# Minibinder designs against a bacterial glycine cleavage system H protein

Target, glycine cleavage system H protein: MSQTRFTEDHEWIKTEGDGPATVGITPYAAEQLGDVVFVELPEVGKSFKKGDEIAVVESVKAASEIYAPVSGKVVEVNGALEDAPGKVNEDAHGAGWFFKLEVADASELDALMDEAAYQKHVD

Starting binder: RSFREFAMEPLHELLAPHQARFAEIEAMGEGEEAERLKEEALGAMLRDVARYKREMKRLKAELRAQ

Folding the sequences together gives this model.
């Protein structure tokens, strides 16, 4: 069973069963940034707390910080973004994913927005 | 040891002129000329990112050789 939750800062986090959660930014965020040219991803093995800066996106318009949507340990990063950062614009929920977290506190997921709430947030 | 902490050109400073150029093109409004210029600006920006990455790789290798 998969579930996607959203932050007020336009991160998405997708859980699939008991495996690590996948994190990226929404199509709305990618559109607001414009063409993404560089992504600074976190170090695999490092732990972060909810709200910590965990990545940076550089676009034709600006740099933007990405914040950890929940507390956890980084277990994987999307190496494809090193050579093809535009995947963030092209497929924000798919090939444009940023990193995977081993979630430390699953209750933090319950506090995040579902898709309906997020759609209302960006309206 | 600490010279590495501020020896490298920050990526943000490298990209700021490109972001300024993009803003100038956006101010022109939509059209074929604006789209062509955006493609050129993006290409130039990506070339500078590639140069930055090569330099960072070179410096990482130099550090490991110490």

All structures and outcomes described here were predicted by computation, and none was measured in an experiment.

## The target's E58–A62 segment and V37–F38 patch

Design 1 made the swap Q19R in helix 1 of the binder. Q19 had hydrogen-bonded to the backbone of the target's S59 and lain against its V60, K61 and A62. The swap was predicted to improve binding over the starting design and was carried forward in the incumbent, meaning the best design so far. R19 kept those contacts and added a salt bridge to target E58 and a hydrogen bond to the backbone of target A62. Arginine probably suited this site because its long stem could rest along the loop while its charged tip reached both a carboxylate and backbone oxygens.

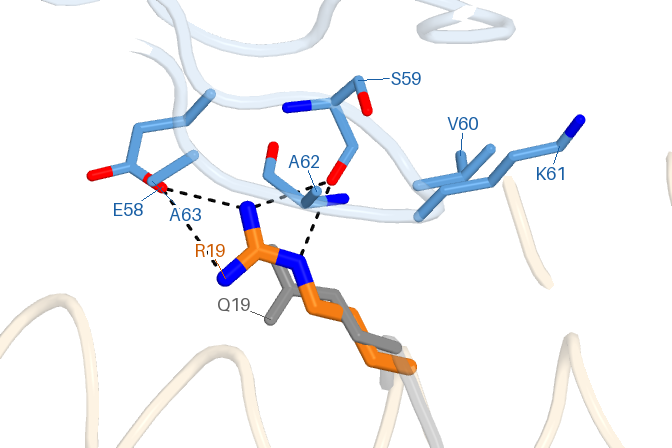
Q19R beside target residues E58 to A63, with the old side chain in gray, the new one in orange and the target's residues in blue. Here and below, any dashes link polar atoms that lie close in one sampled model; some don't hold up in repeat predictions, and the text doesn't count them.

Design 2 combined V49T and Y52R in helix 2. V49 had rested against the target's V37 and F38, whereas Y52 had no lasting contact with the target. The calculation disfavored the pair, and the incumbent stood. T49 kept valine's partners and hydrogen-bonded to the backbone of target V37, while R52 found no stable partner. Elsewhere, binder K53 gained packing against target E82, but binder R4 lost its packing against target E40, and binder H12 its hydrogen bond to target E58. Those losses, or added polarity beside a hydrophobic patch, may have been responsible, though neither swap was tested alone.

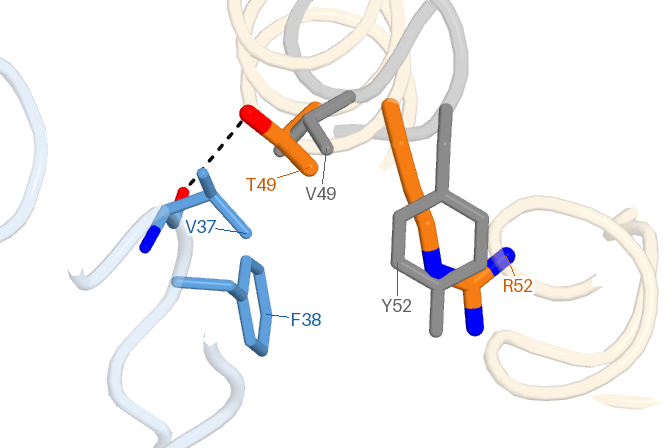
V49T and Y52R, shown with the target's V37 and F38.

Design 3 carried K53Y, replacing a helix 2 lysine that lay along target F38 and hydrogen-bonded to the backbone of target E82. It was a poorer predicted binder than the incumbent, so K53 stayed. Y53 touched both target residues and formed a hydrogen bond to E82, so the contacts did not readily explain the result. Lysine's flexibility, or its positive charge near an acidic stretch of the target, may have mattered.

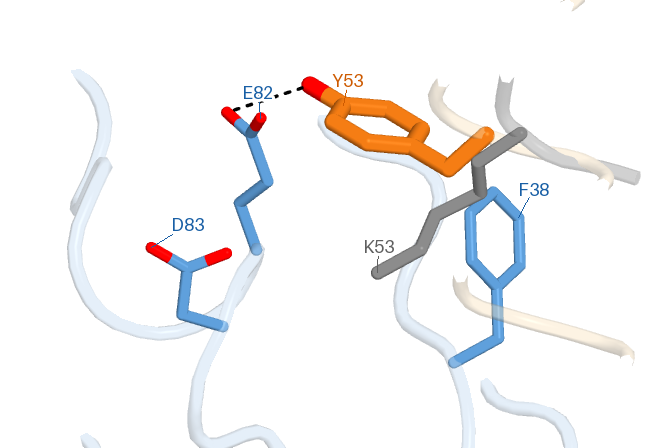
K53Y near target residues F38, E82 and D83.

Design 4 made two swaps in helix 1, L15E and R19A. L15 had leaned on target E58, and R19 had engaged the target's whole E58–A62 segment. Binding was predicted to be severely impaired, and both swaps were dropped. The binder could not be placed reliably on the target, which left no new contacts to read. Plausibly, glutamate put a like charge next to target E58 just as alanine removed the salt bridge to it, but the share of each was unknown.

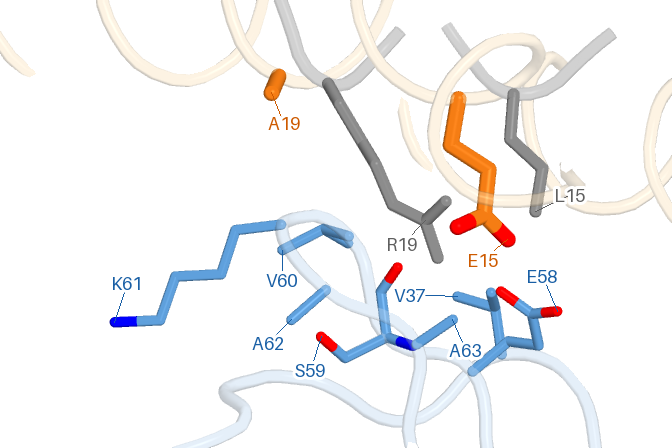
L15E and R19A, with the target's V37 and E58 to A63.

## Helix 2 opposite the target's D35–F38 stretch

In design 5, L42Y replaced a leucine that touched D35, in a loop of the target. The calculation favored the incumbent over this design. Y42 still met D35, extended to the target's V37 and V60, and hydrogen-bonded to the backbone of its V36. Broader contact thus did not bring a better prediction. The cost may have come from fitting a large ring into a site adequately filled by leucine.

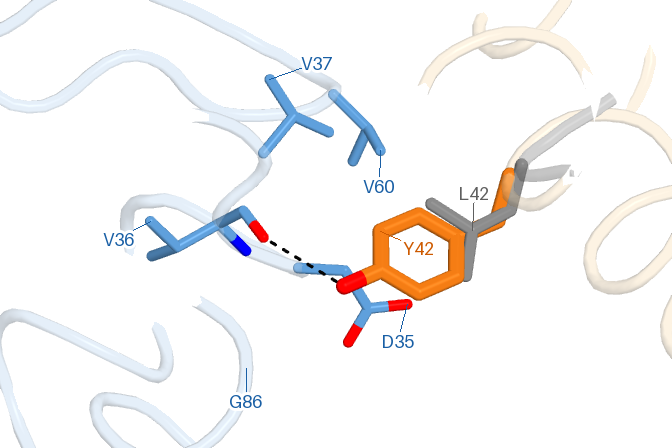
L42Y among target residues D35, V36, V37 and V60.

Design 6 introduced V49K where the binder's valine had sat against the target's V37 and F38. The result was a far poorer predicted binder, and V49 was retained. No dependable arrangement of the complex emerged. A long, charged side chain was probably hard to accommodate against this hydrophobic patch, a reading also consistent with the milder setback of the design containing the small, polar T49.

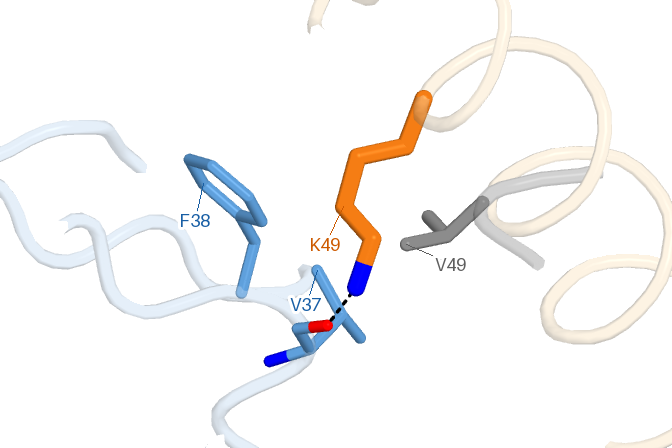
V49K, with target residues V37 and F38.

## Helix 1 around the target's E58

Design 7 paired M8R with R19Y. M8 had only grazed the target's E40, V56 and E58, while R19 held the salt bridge to target E58 and hydrogen bonds to the nearby backbone. This design was strongly disfavored by the calculation and did not replace the incumbent. R8 formed salt bridges with the target's E40 and E53. Y19 hydrogen-bonded to target E58 and still lay along target V60 to A62, but lacked arginine's salt bridge and backbone bonds. One reading was that new charge pairs could not offset the losses at position 19, although M8R might itself have been harmful.

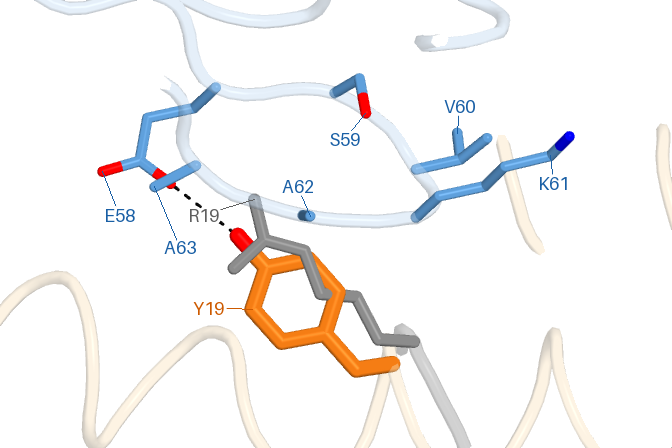
R19Y alongside the target's E58 to A63.

Design 8 made the single swap L15F, at the leucine resting on target E58. It was predicted to impair binding and was not kept. F15 reached target V37 as well as E58, but the hydrogen bond from binder H12 to target E58 disappeared. The bulkier ring may have disturbed the polar contacts around that glutamate.

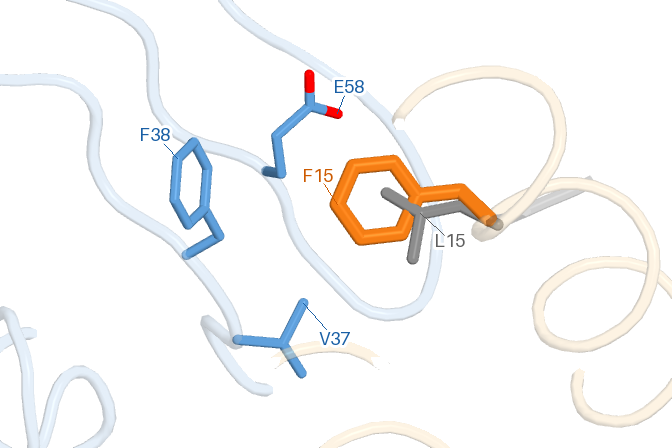
L15F with the target's V37, F38 and E58.

## The surface between the target's F38 and V60

Design 9 swapped M45L in helix 2, where methionine had spanned the target's V37 and V60. This gave a poorer predicted binder, leaving the incumbent in place. L45 touched the same residues, yet binder L42 lost contact with target D35, and binder V49 with target F38. The shorter, branched leucine may have altered how the helix sat, so that a conservative swap affected its neighbors.

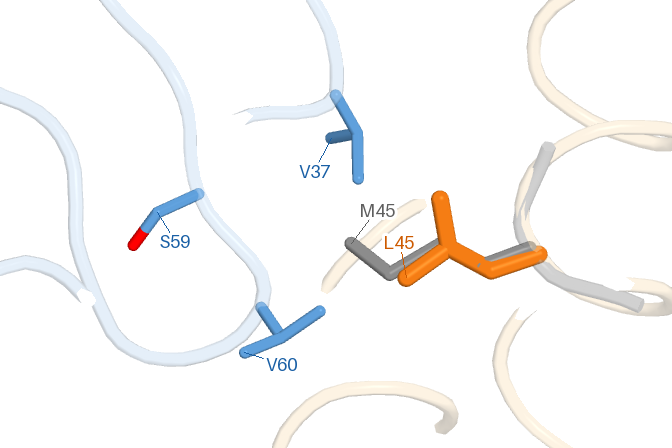
M45L next to target residues V37, S59 and V60.

Design 10 brought together Y52W and R64E, at helix 2 positions that had made no consistent contact with the target. The calculation favored it, and it became the incumbent, with both swaps joining Q19R. W52 lay against target F38, while binder E64 remained without a partner. The larger aromatic ring probably extended the hydrophobic interface. However, R64E changed the binder's charge at the same time, so the gain could not be assigned to either swap.

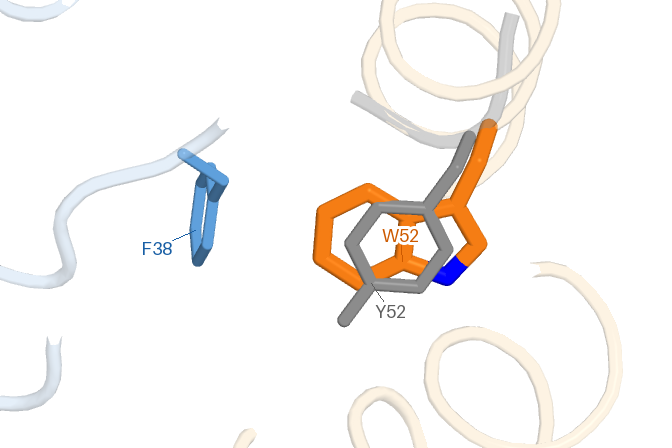
Y52W and the target's F38.

Design 11 contained R19F and L42I. R19 had been bonded to the target's E58, S59 and A62, and L42 had touched its D35. Predicted binding was far poorer than for the new incumbent, and neither swap was retained. The binder's position was too uncertain for contacts to be assigned. Phenylalanine could supply neither the charge nor the hydrogen bonds of arginine, which was a likely cause, though isoleucine may have contributed.

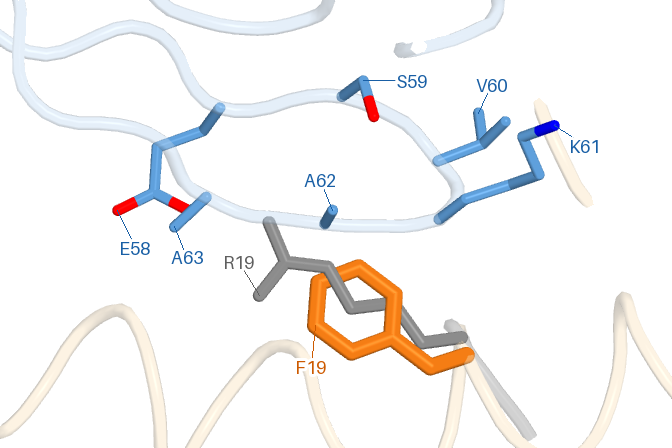
R19F, shown with target residues E58 to A63.

## The margins of the interface and beyond

Design 12 made the swap P10K in helix 1, at a proline with no persistent target contact. It was predicted to improve binding greatly and took over as the incumbent. K10 had no regular partner on the target either. Binder L11 regained the packing against target E58 seen in the starting design, and binder R4 lost packing against target E40, small shifts for so large an effect. The likelier explanation lay within the binder: proline lacks the amide hydrogen needed for a helical hydrogen bond, so replacing it may have steadied the helix carrying L11, H12, L15 and R19.

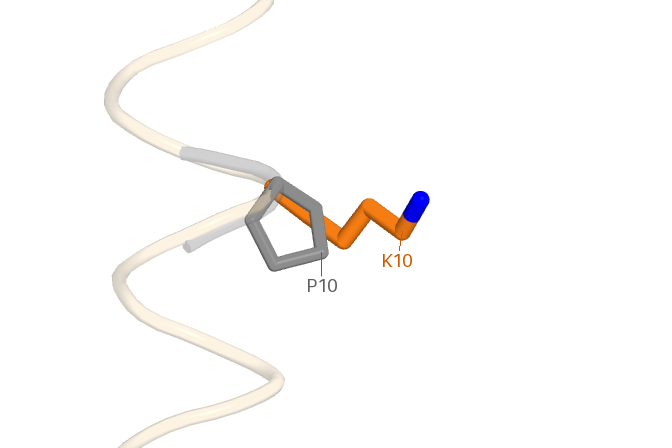
P10K, with no target residue near enough to be drawn.

Design 13 combined M8L and K53P. M8 had brushed the target's F38, V56 and E58, and K53 had contacted its F38 and the backbone of its E82. The pair was disfavored by the calculation and discarded. L8 made only glancing contact with target E40 and E58. P53 scarcely reached target E82, having lost lysine's packing and hydrogen bond. That loss and proline's tendency to distort helices were plausible causes, but the effect of M8L could not be separated.

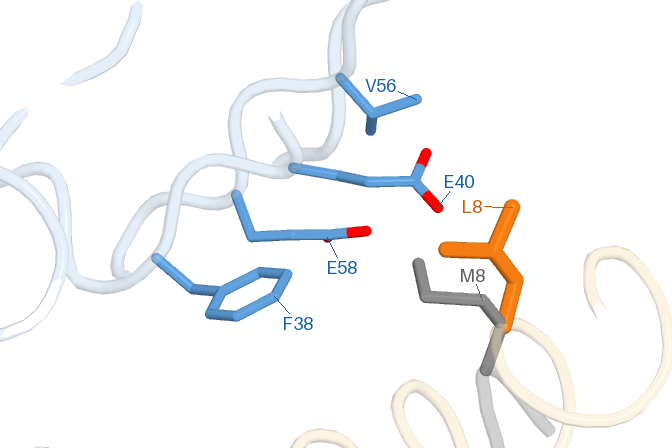
M8L with target residues F38, E40, V56 and E58.

Design 14 placed G31S in the loop between the binder's helices, where glycine had made no sustained contact with the target. Predicted binding was essentially unchanged, and the incumbent kept G31. S31 likewise did not engage the target, and although binder R19 lost its packing against target V60, this had little apparent cost. The loop position was probably too remote for so small a swap to matter.

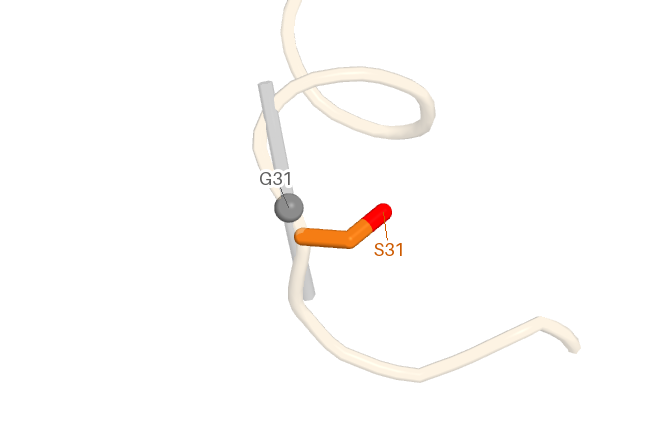
G31S, with no target residue within drawing range.

## The leucines facing the target's E58, D35 and V37

Design 15 made the swaps L15N and L42W, at leucines that had touched the target's E58 and D35, respectively. The calculation disfavored it by a wide margin, so both leucines stayed. N15 hydrogen-bonded to target E58 in place of packing against it, and W42 contacted target D35 and V60. Asparagine's weak helix propensity and tryptophan's bulk could each have hurt. The latter would fit the earlier L42Y result, but this design did not distinguish them.

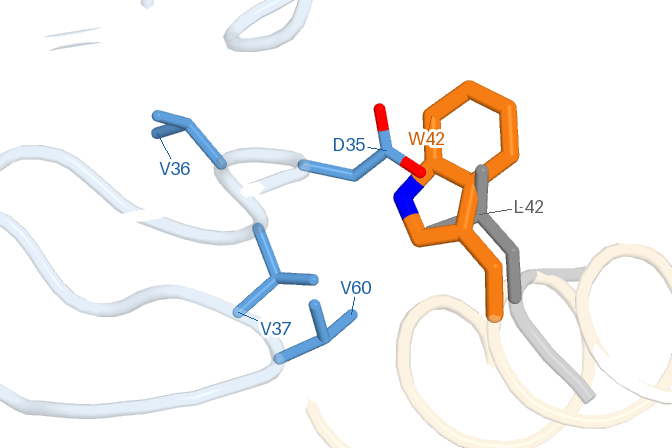
L42W beside the target's D35, V36, V37 and V60.

Design 16 introduced L46W at a helix 2 leucine that had rested on target V37. It was a poorer predicted binder than the incumbent and was set aside. W46 lay against the target's D83 and P85 and no longer touched its V37. The ring was probably too large for leucine's space, and its new contacts apparently did not make up for the one it left.

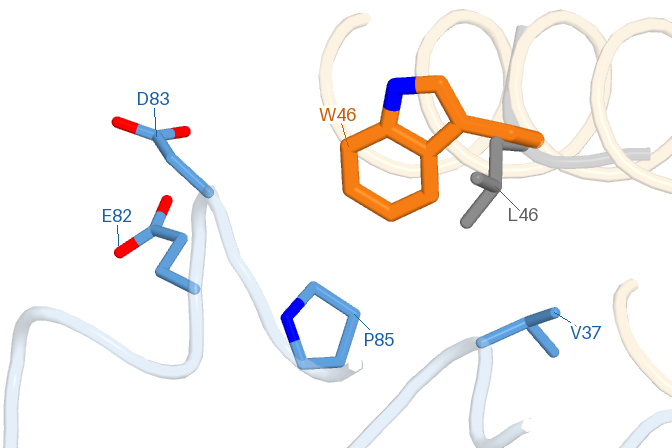
L46W with target residues V37, E82, D83 and P85.

## The interface as a whole

The best design overall was design 12, which carried P10K, Q19R, Y52W and R64E. It was a far better predicted binder than the starting design, and its interface was modelled with confidence.

Final binder: RSFREFAMEKLHELLAPHRARFAEIEAMGEGEEAERLKEEALGAMLRDVARWKREMKRLKAELEAQ

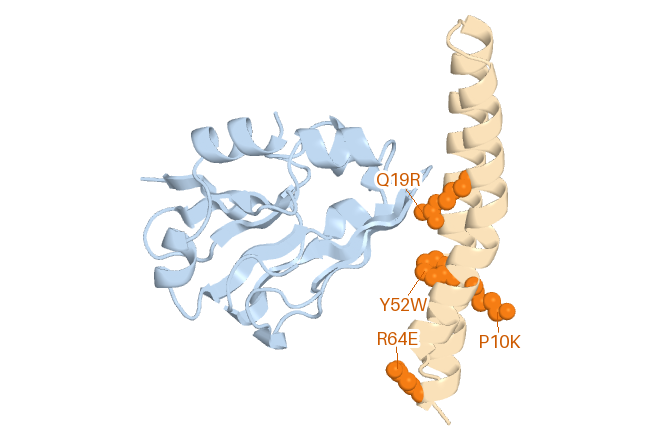
The whole final complex, with the target in pale blue, the binder in pale orange and the side chains that differ from the start as orange spheres.

On helix 1, the predictions favored arginine at position 19, where it paired with target E58 and hydrogen-bonded to the backbone of target S59 and A62. Every design that removed it fared far worse, although each also carried a second swap. Binder L11, H12 and L15 surrounded the same glutamate, with leucine favored over phenylalanine at position 15. Binder F22 covered target V60, and binder R4 formed a salt bridge with target E40 in the final complex. Lysine was strongly favored over proline at position 10, probably for the sake of the helix.

On helix 2, the predictions favored moderately sized hydrophobic side chains, with L42, M45, L46 and V49 covering the target's D35, V37, F38 and V60. They also favored lysine at binder position 53, reaching target F38 and the backbone of target E82. Binder W52 added contact with target F38, though it was tested only together with R64E. The changes to avoid, according to the predictions, were a positive charge at position 49, aromatic rings at 15, 42, 46 or 53, leucine in place of M45 and, most likely, loss of R19 or a proline within either helix.